An arginine on one of the target's helices is the landmark of this site, lying among the starting binder's first few residues and a charged stretch further along its chain. The target is a DUF4159 domain-containing protein from unclassified Planctomycetota, possibly just one domain of it, and the binder is a 75-residue minibinder. All structures and binding outcomes here come from computation, not measurement.

Target sequence: MTSERDGFIPLDDLKEWKTETLGALRRTIDRRSFMRRGLSAIGGALMAGTFVRLFSGSRVLADVPPESVKVVKTGTFFFPRLKFDVLQGRAVWDVYPIADIHLRRQLKKLTNINASEEPVVVSLDDFESLRRYPFVFATDQQHFKFSEKEEKNLREFLMRGGFIYGDDCVLGHAQILFFQDFRSMMNKIYPDNPMRRVPDDHELYHCYFDFPRGLPFLQGQDIGSWATFDKKTGRILTLLTPTDLHCGWTCRFFTPELNLASLRMGINIIIYYLSH

Starting binder: MGFIKREEWIVELTWKDGTKTYIKVIVEKDEDRGIIDIDTYVYDENDNLLEKKRLKKSEKEILFEFFKQFGIDLR

That arginine is the target's R131. Nearby, the binder's first strand pairs with the target strand running from E67 to T74, while its helix and other strands meet the target around F51, L54 and F55. Each variant is made from, and compared with, the incumbent, the best design so far.

W to Y at position 9 is favored by the calculation. On the binder's first strand, tryptophan lies against the target's V71 and K73, and tyrosine keeps both partners. Either ring can cover a valine and the hydrocarbon stem of a lysine, so the smaller one may simply fit more comfortably, though the contacts do not explain the gain. This variant becomes the incumbent.

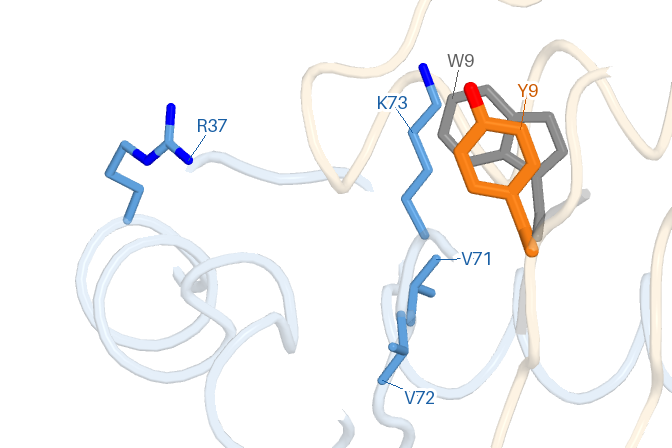
W to Y at position 9, with the old side chain in gray, the new one in orange and the target's R37, V71, V72 and K73 in blue. Throughout, dashed lines are the polar contacts of just the one model drawn; the description keeps to bonds found in a majority of the models.

D to I at position 37, together with D to G at position 47, ranks higher. Neither position, on the third strand and in a loop respectively, touches the target consistently before or after. Elsewhere, the binder's D32 gains a salt bridge to the target's R131, and its M1 loses a backbone hydrogen bond to R160. Isoleucine suits strands and glycine suits turns, so the benefit may come through the binder's own fold, but neither substitution can be credited alone. Both join Y9 in the incumbent.

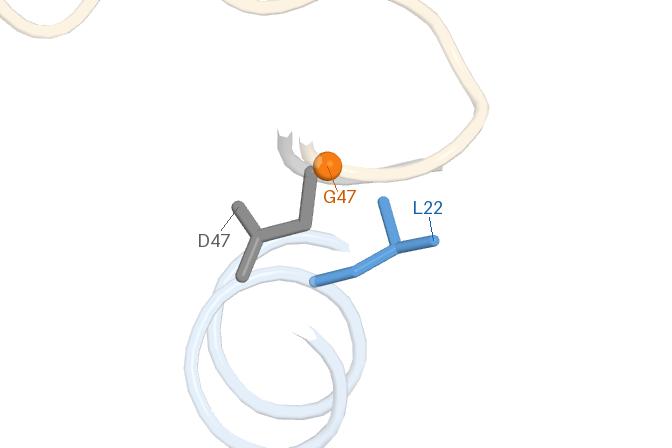
D to G at position 47 near the target's L22, with the old binder laid onto the new pose.

F to I at position 66 and Q to E at position 69 are together predicted to be very harmful. On the binder's helix, F66 nestles among the target's M47, A48, F51 and V69, while Q69 touches M47 and hydrogen-bonds to R37. In the variant the binder moves: I66 only grazes the target's I42, and E69 forms a salt bridge with R53. The new contacts apparently fail to repay the loss of the old hydrophobic fit.

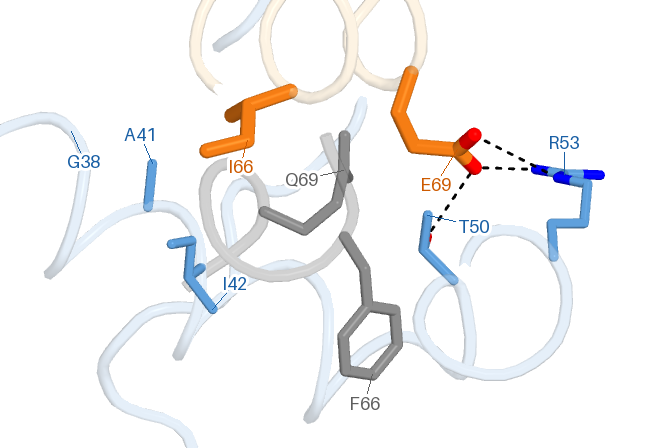
F to I at position 66 and Q to E at position 69 near the target's I42, T50 and R53, with the old binder laid onto the new pose.

E to L at position 7, with I to L at position 72, ranks far lower. E7 on the first strand only brushes the target's K73, and the binder's loop residue I72 makes similarly faint contact with V71. The variant cannot be placed reliably on the target. Such light contacts do not explain so large a loss, and either substitution could be responsible.

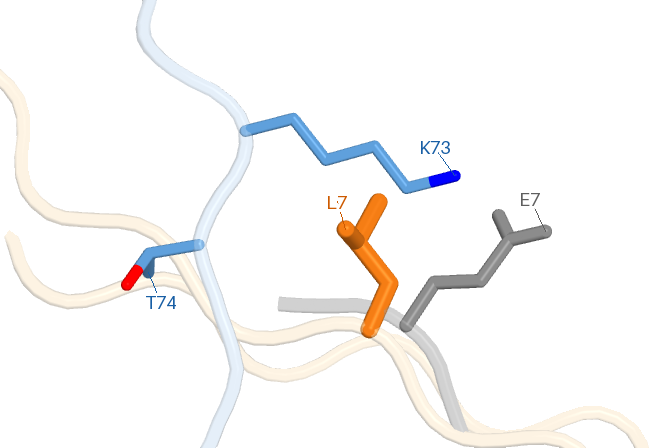
E to L at position 7 near the target's K73 and T74, with the variant laid onto the earlier pose.

The calculation strongly disfavors V to T at position 11. The valine, midway along the binder's first strand, touches the target's F51 and V71, whereas threonine retains only F51. The two side chains have nearly the same shape, but threonine has a hydroxyl in place of a methyl, which probably sits poorly between these nonpolar neighbors.

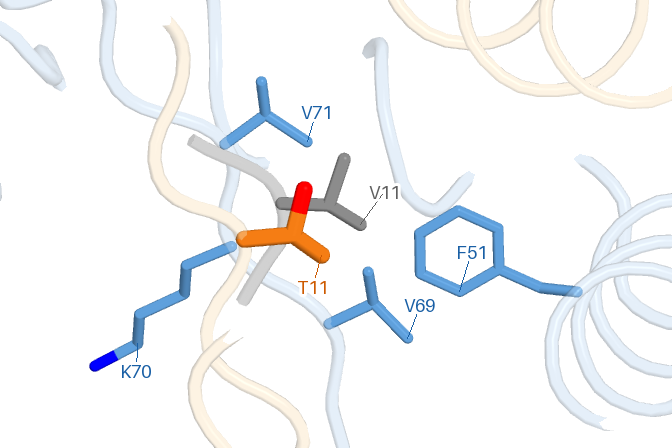
V to T at position 11, beside the target's F51, V69, K70 and V71.

Combining T to F at position 21 with F to L at position 67 is predicted to diminish binding. On the second strand, F21 keeps the threonine's contact with the target's L61 and adds V60. On the helix, L67 still touches the target's V71, as the phenylalanine does. The binder's W15 also gains a hydrogen bond to the backbone of V64. More contacts thus accompany a poorer result, perhaps because the new ring crowds its surroundings or the leucine fills less space.

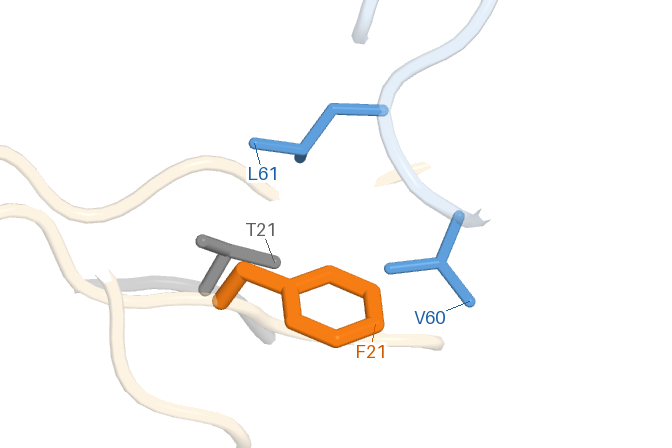
T to F at position 21, beside the target's V60 and L61.

Y to E at position 9, paired with E to W at position 45, is predicted to be highly deleterious. Y9 rests against the target's V71 and K73, while the loop residue E45 has no lasting partner on the target. No dependable binding arrangement emerges for the variant. Glutamate might attract K73 but would cover V71 poorly, a plausible cause, although an exposed tryptophan at position 45 could also contribute.

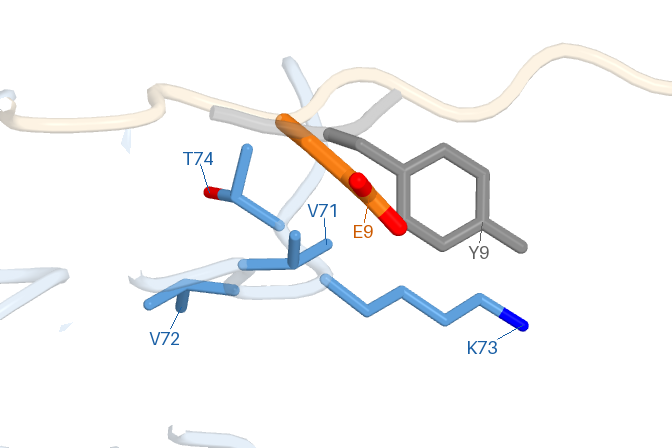
Y to E at position 9 near the target's V71 to T74, with the variant laid onto the earlier pose.

On its own, F to I at position 66 ranks far below the incumbent. The helix residue gives up the target's M47, A48, F51 and V69 for I42 and F55. As the binder shifts, its E8 loses contact with T74 and T76, and its I10 with T74. This substitution is therefore damaging even without a change at position 69. Hydrophobicity alone seems insufficient here, as a short, branched side chain lacks the ring's reach and broad face.

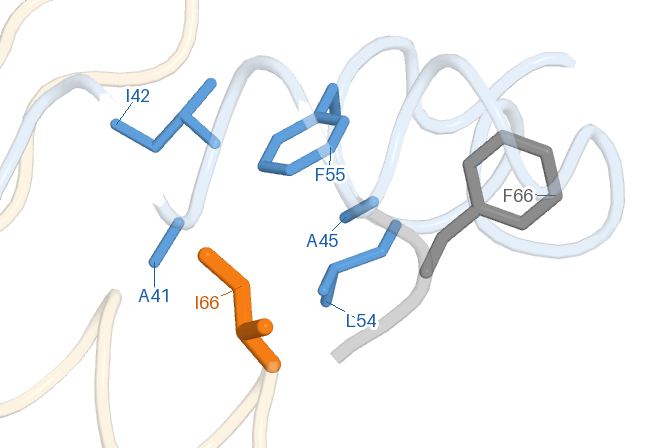
F to I at position 66 near the target's I42, L54 and F55, with the old binder laid onto the new pose.

I to K at position 35 is predicted to be neutral. Neither side chain at this third-strand position makes persistent contact with the target, which may be why a charge is tolerated. With nothing gained, the incumbent keeps I35.

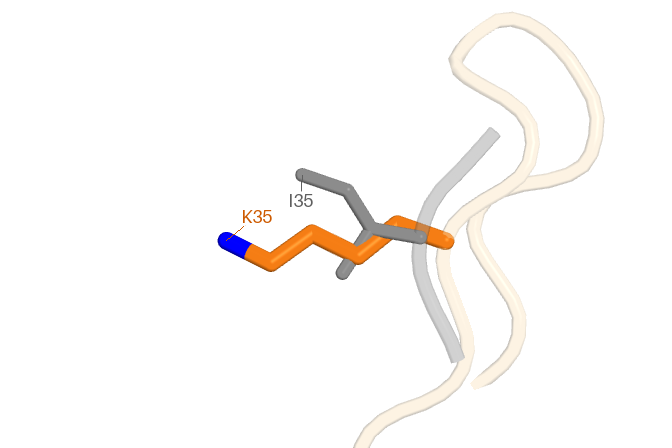
I to K at position 35, with no target residue close enough to be drawn.

F to L at position 3, alongside E to A at position 7, is heavily disfavored by the calculation. The binder's F3 occupies a pocket formed by the target's R131, P134, F157, R160, G161 and G162. Leucine keeps most of these and adds I9, but loses the glycines. Position 7 skims the target's K73 with either side chain. Poorer filling of the pocket is a likely cause, though the effect of removing the glutamate cannot be separated from it.

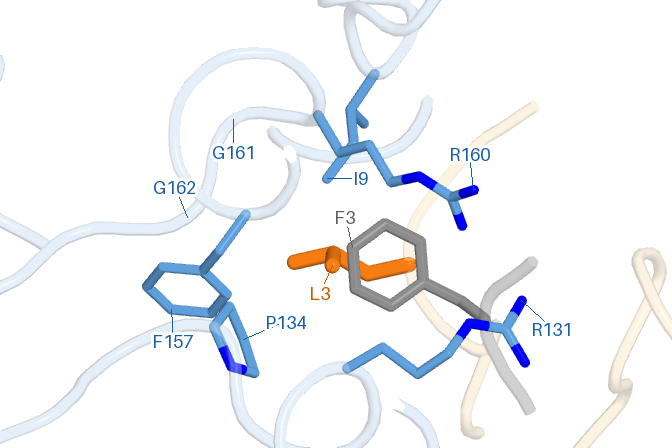
F to L at position 3, among the target's I9, R131, P134, F157, R160, G161 and G162.

W to N at position 15 and Q to L at position 69 are jointly predicted to diminish binding sharply. W15, on the first strand, spreads over the target's V52, L61, P65 and P66, and Q69 hydrogen-bonds to R37 while touching M47. The variant's position on the target is left uncertain. Asparagine is small and polar for that nonpolar patch, and a leucine side chain cannot form the hydrogen bond, so both substitutions may carry a cost.

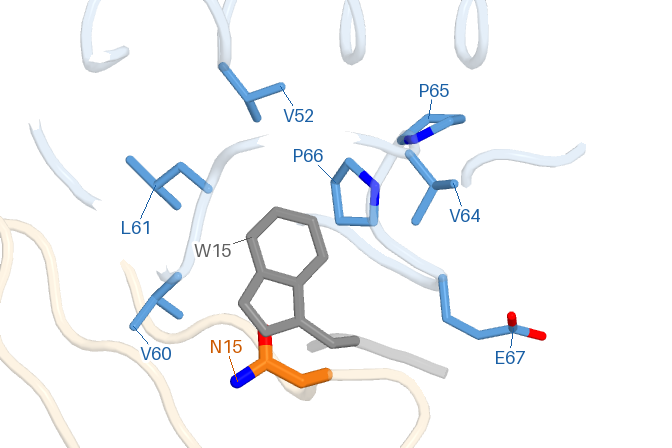
W to N at position 15 near the target's V52, L61, P65 and P66, with the variant laid onto the earlier pose.

A much lower rank follows from E to L at position 8. The glutamate lies along the target's T74, G75 and T76, hydrogen-bonding to both the side chain and the backbone of T76. Leucine preserves only the backbone pairing with T74. The binder's N-terminus loosens too, with M1 and G2 losing their contacts to R131 and F3 losing G161. The carboxylate appears to fasten this end of the strand in a way a nonpolar group cannot.

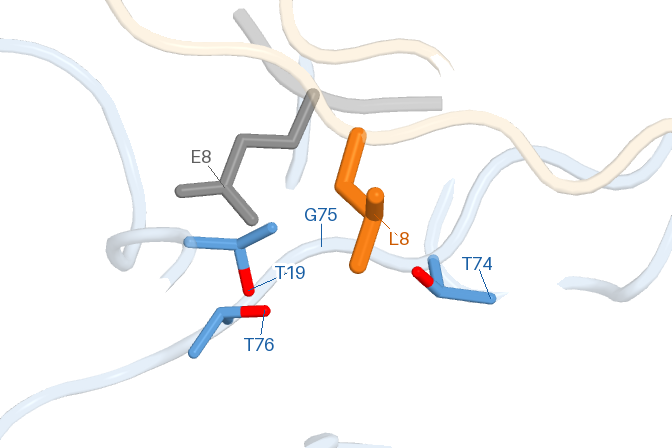
E to L at position 8, near the target's T19, T74, G75 and T76.

F to A at position 3 is predicted to be severely harmful. Without the ring lodged among the target's R131, P134, F157 and R160, the calculation finds no trustworthy placement for the binder. A methyl group would leave this pocket largely empty. Since nothing else changes, the variant points to F3 as an anchor.

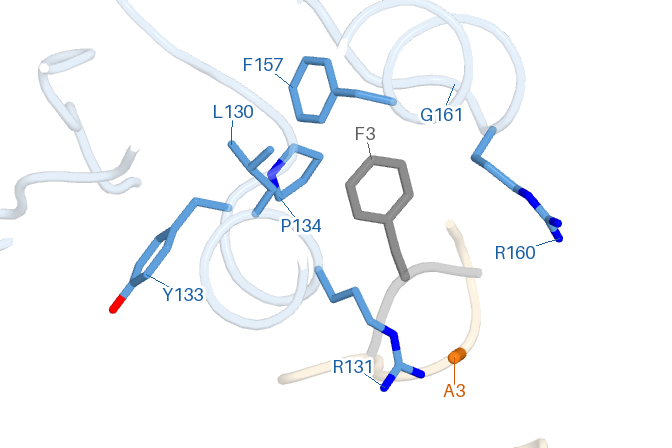
F to A at position 3 near the target's R131, P134, F157 and R160, with the variant laid onto the earlier pose.

The variant with Y to S at position 9 and W to K at position 15 ranks much lower. It removes the ring against the target's V71 and K73 as well as the one against V52, L61, P65 and P66, and the modelled complex is unreliable. Serine offers little cover and lysine brings charge to a nonpolar patch, but their shares of the loss are unknown.

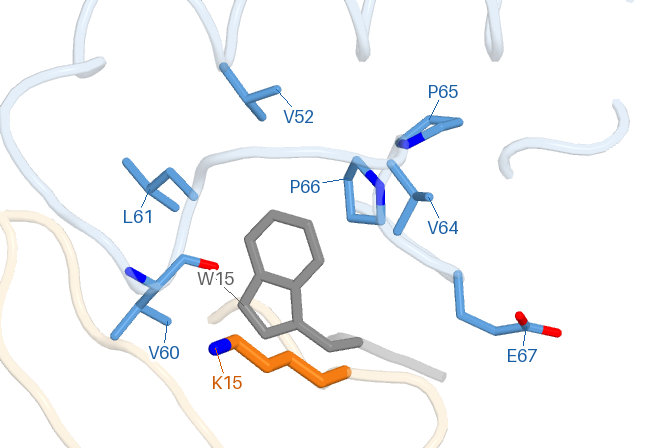
W to K at position 15 near the target's V52, L61, P65 and P66, with the variant laid onto the earlier pose.

E to P at position 8 plus Y to F at position 9 is predicted to be strongly deleterious. E8 pairs with the backbone of the target's T74 and bonds to T76, and Y9 touches V71 and K73, but the variant yields no credible arrangement. Proline lacks both the backbone NH used in strand pairing and the carboxylate, making it the likelier cause. Phenylalanine removes only a hydroxyl, though its effect is not isolated.

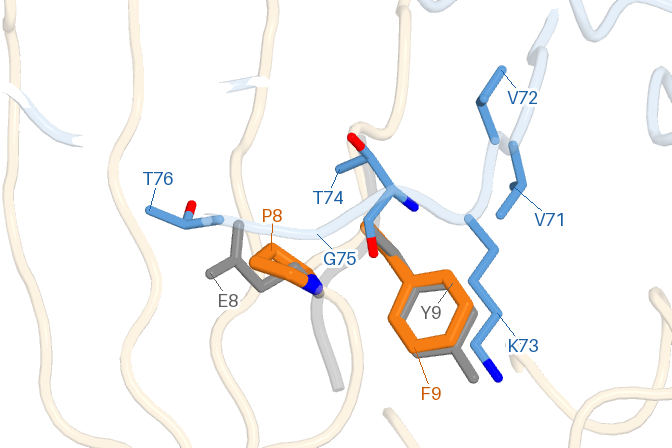
E to P at position 8 and Y to F at position 9 near the target's V71 to T76, with the variant laid onto the earlier pose.

G to P at position 2 is strongly disfavored by the calculation. Proline keeps this loop residue's backbone hydrogen bond to the target's R131, yet the binder shifts. Its I10 loses T74, its F66 loses A48, and its D30 comes close to the target's like-charged E128. A rigid backbone here may keep the N-terminal loop and the rest of the binder from settling into place together.

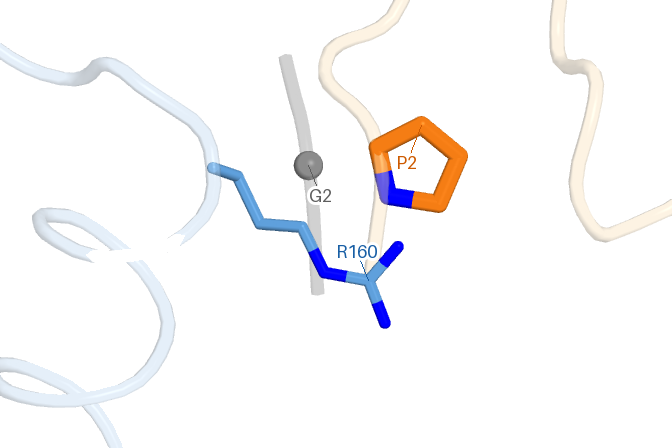
G to P at position 2 near the target's R160, with the old binder laid onto the new pose.

The best design overall carries W to Y at position 9, D to I at position 37 and D to G at position 47. It ranks far higher than the start, and its interface is predicted with confidence.

Final binder: MGFIKREEYIVELTWKDGTKTYIKVIVEKDEDRGIIIIDTYVYDENGNLLEKKRLKKSEKEILFEFFKQFGIDLR

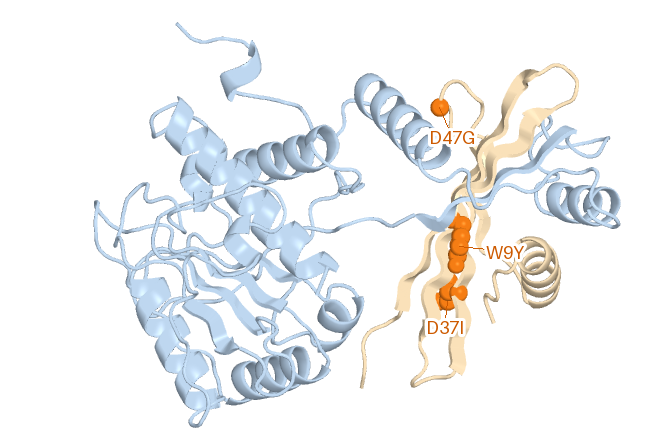
The whole final complex, with the target in pale blue, the binder in pale orange and the side chains that differ from the start as orange spheres.

Against this target, the predictions favor a strand paired along E67 to T74 and held by well-fitted side chains. The clearest needs in the binder are phenylalanine at position 3 for the pocket by R131 and F157, glutamate at 8 to bond with T76, nonpolar valine at 11 against F51 and V71, and phenylalanine at 66 among M47, A48, F51 and V69. Position 2 does better with flexible glycine, and position 9 with tyrosine rather than tryptophan. W15 on the nonpolar patch by P65 and P66, and Q69 beside R37, also look worth keeping, although they are only changed in pairs of substitutions.

Away from the interface, the predictions favor I37 with G47 and tolerate lysine at 35. They argue against shrinking the rings at 3 and 66, adding polarity at 11, giving up the hydrogen bonds at 8, and placing proline at 2 or, probably, 8. A new salt bridge or an extra contact is not enough to improve predicted binding if the existing fit suffers.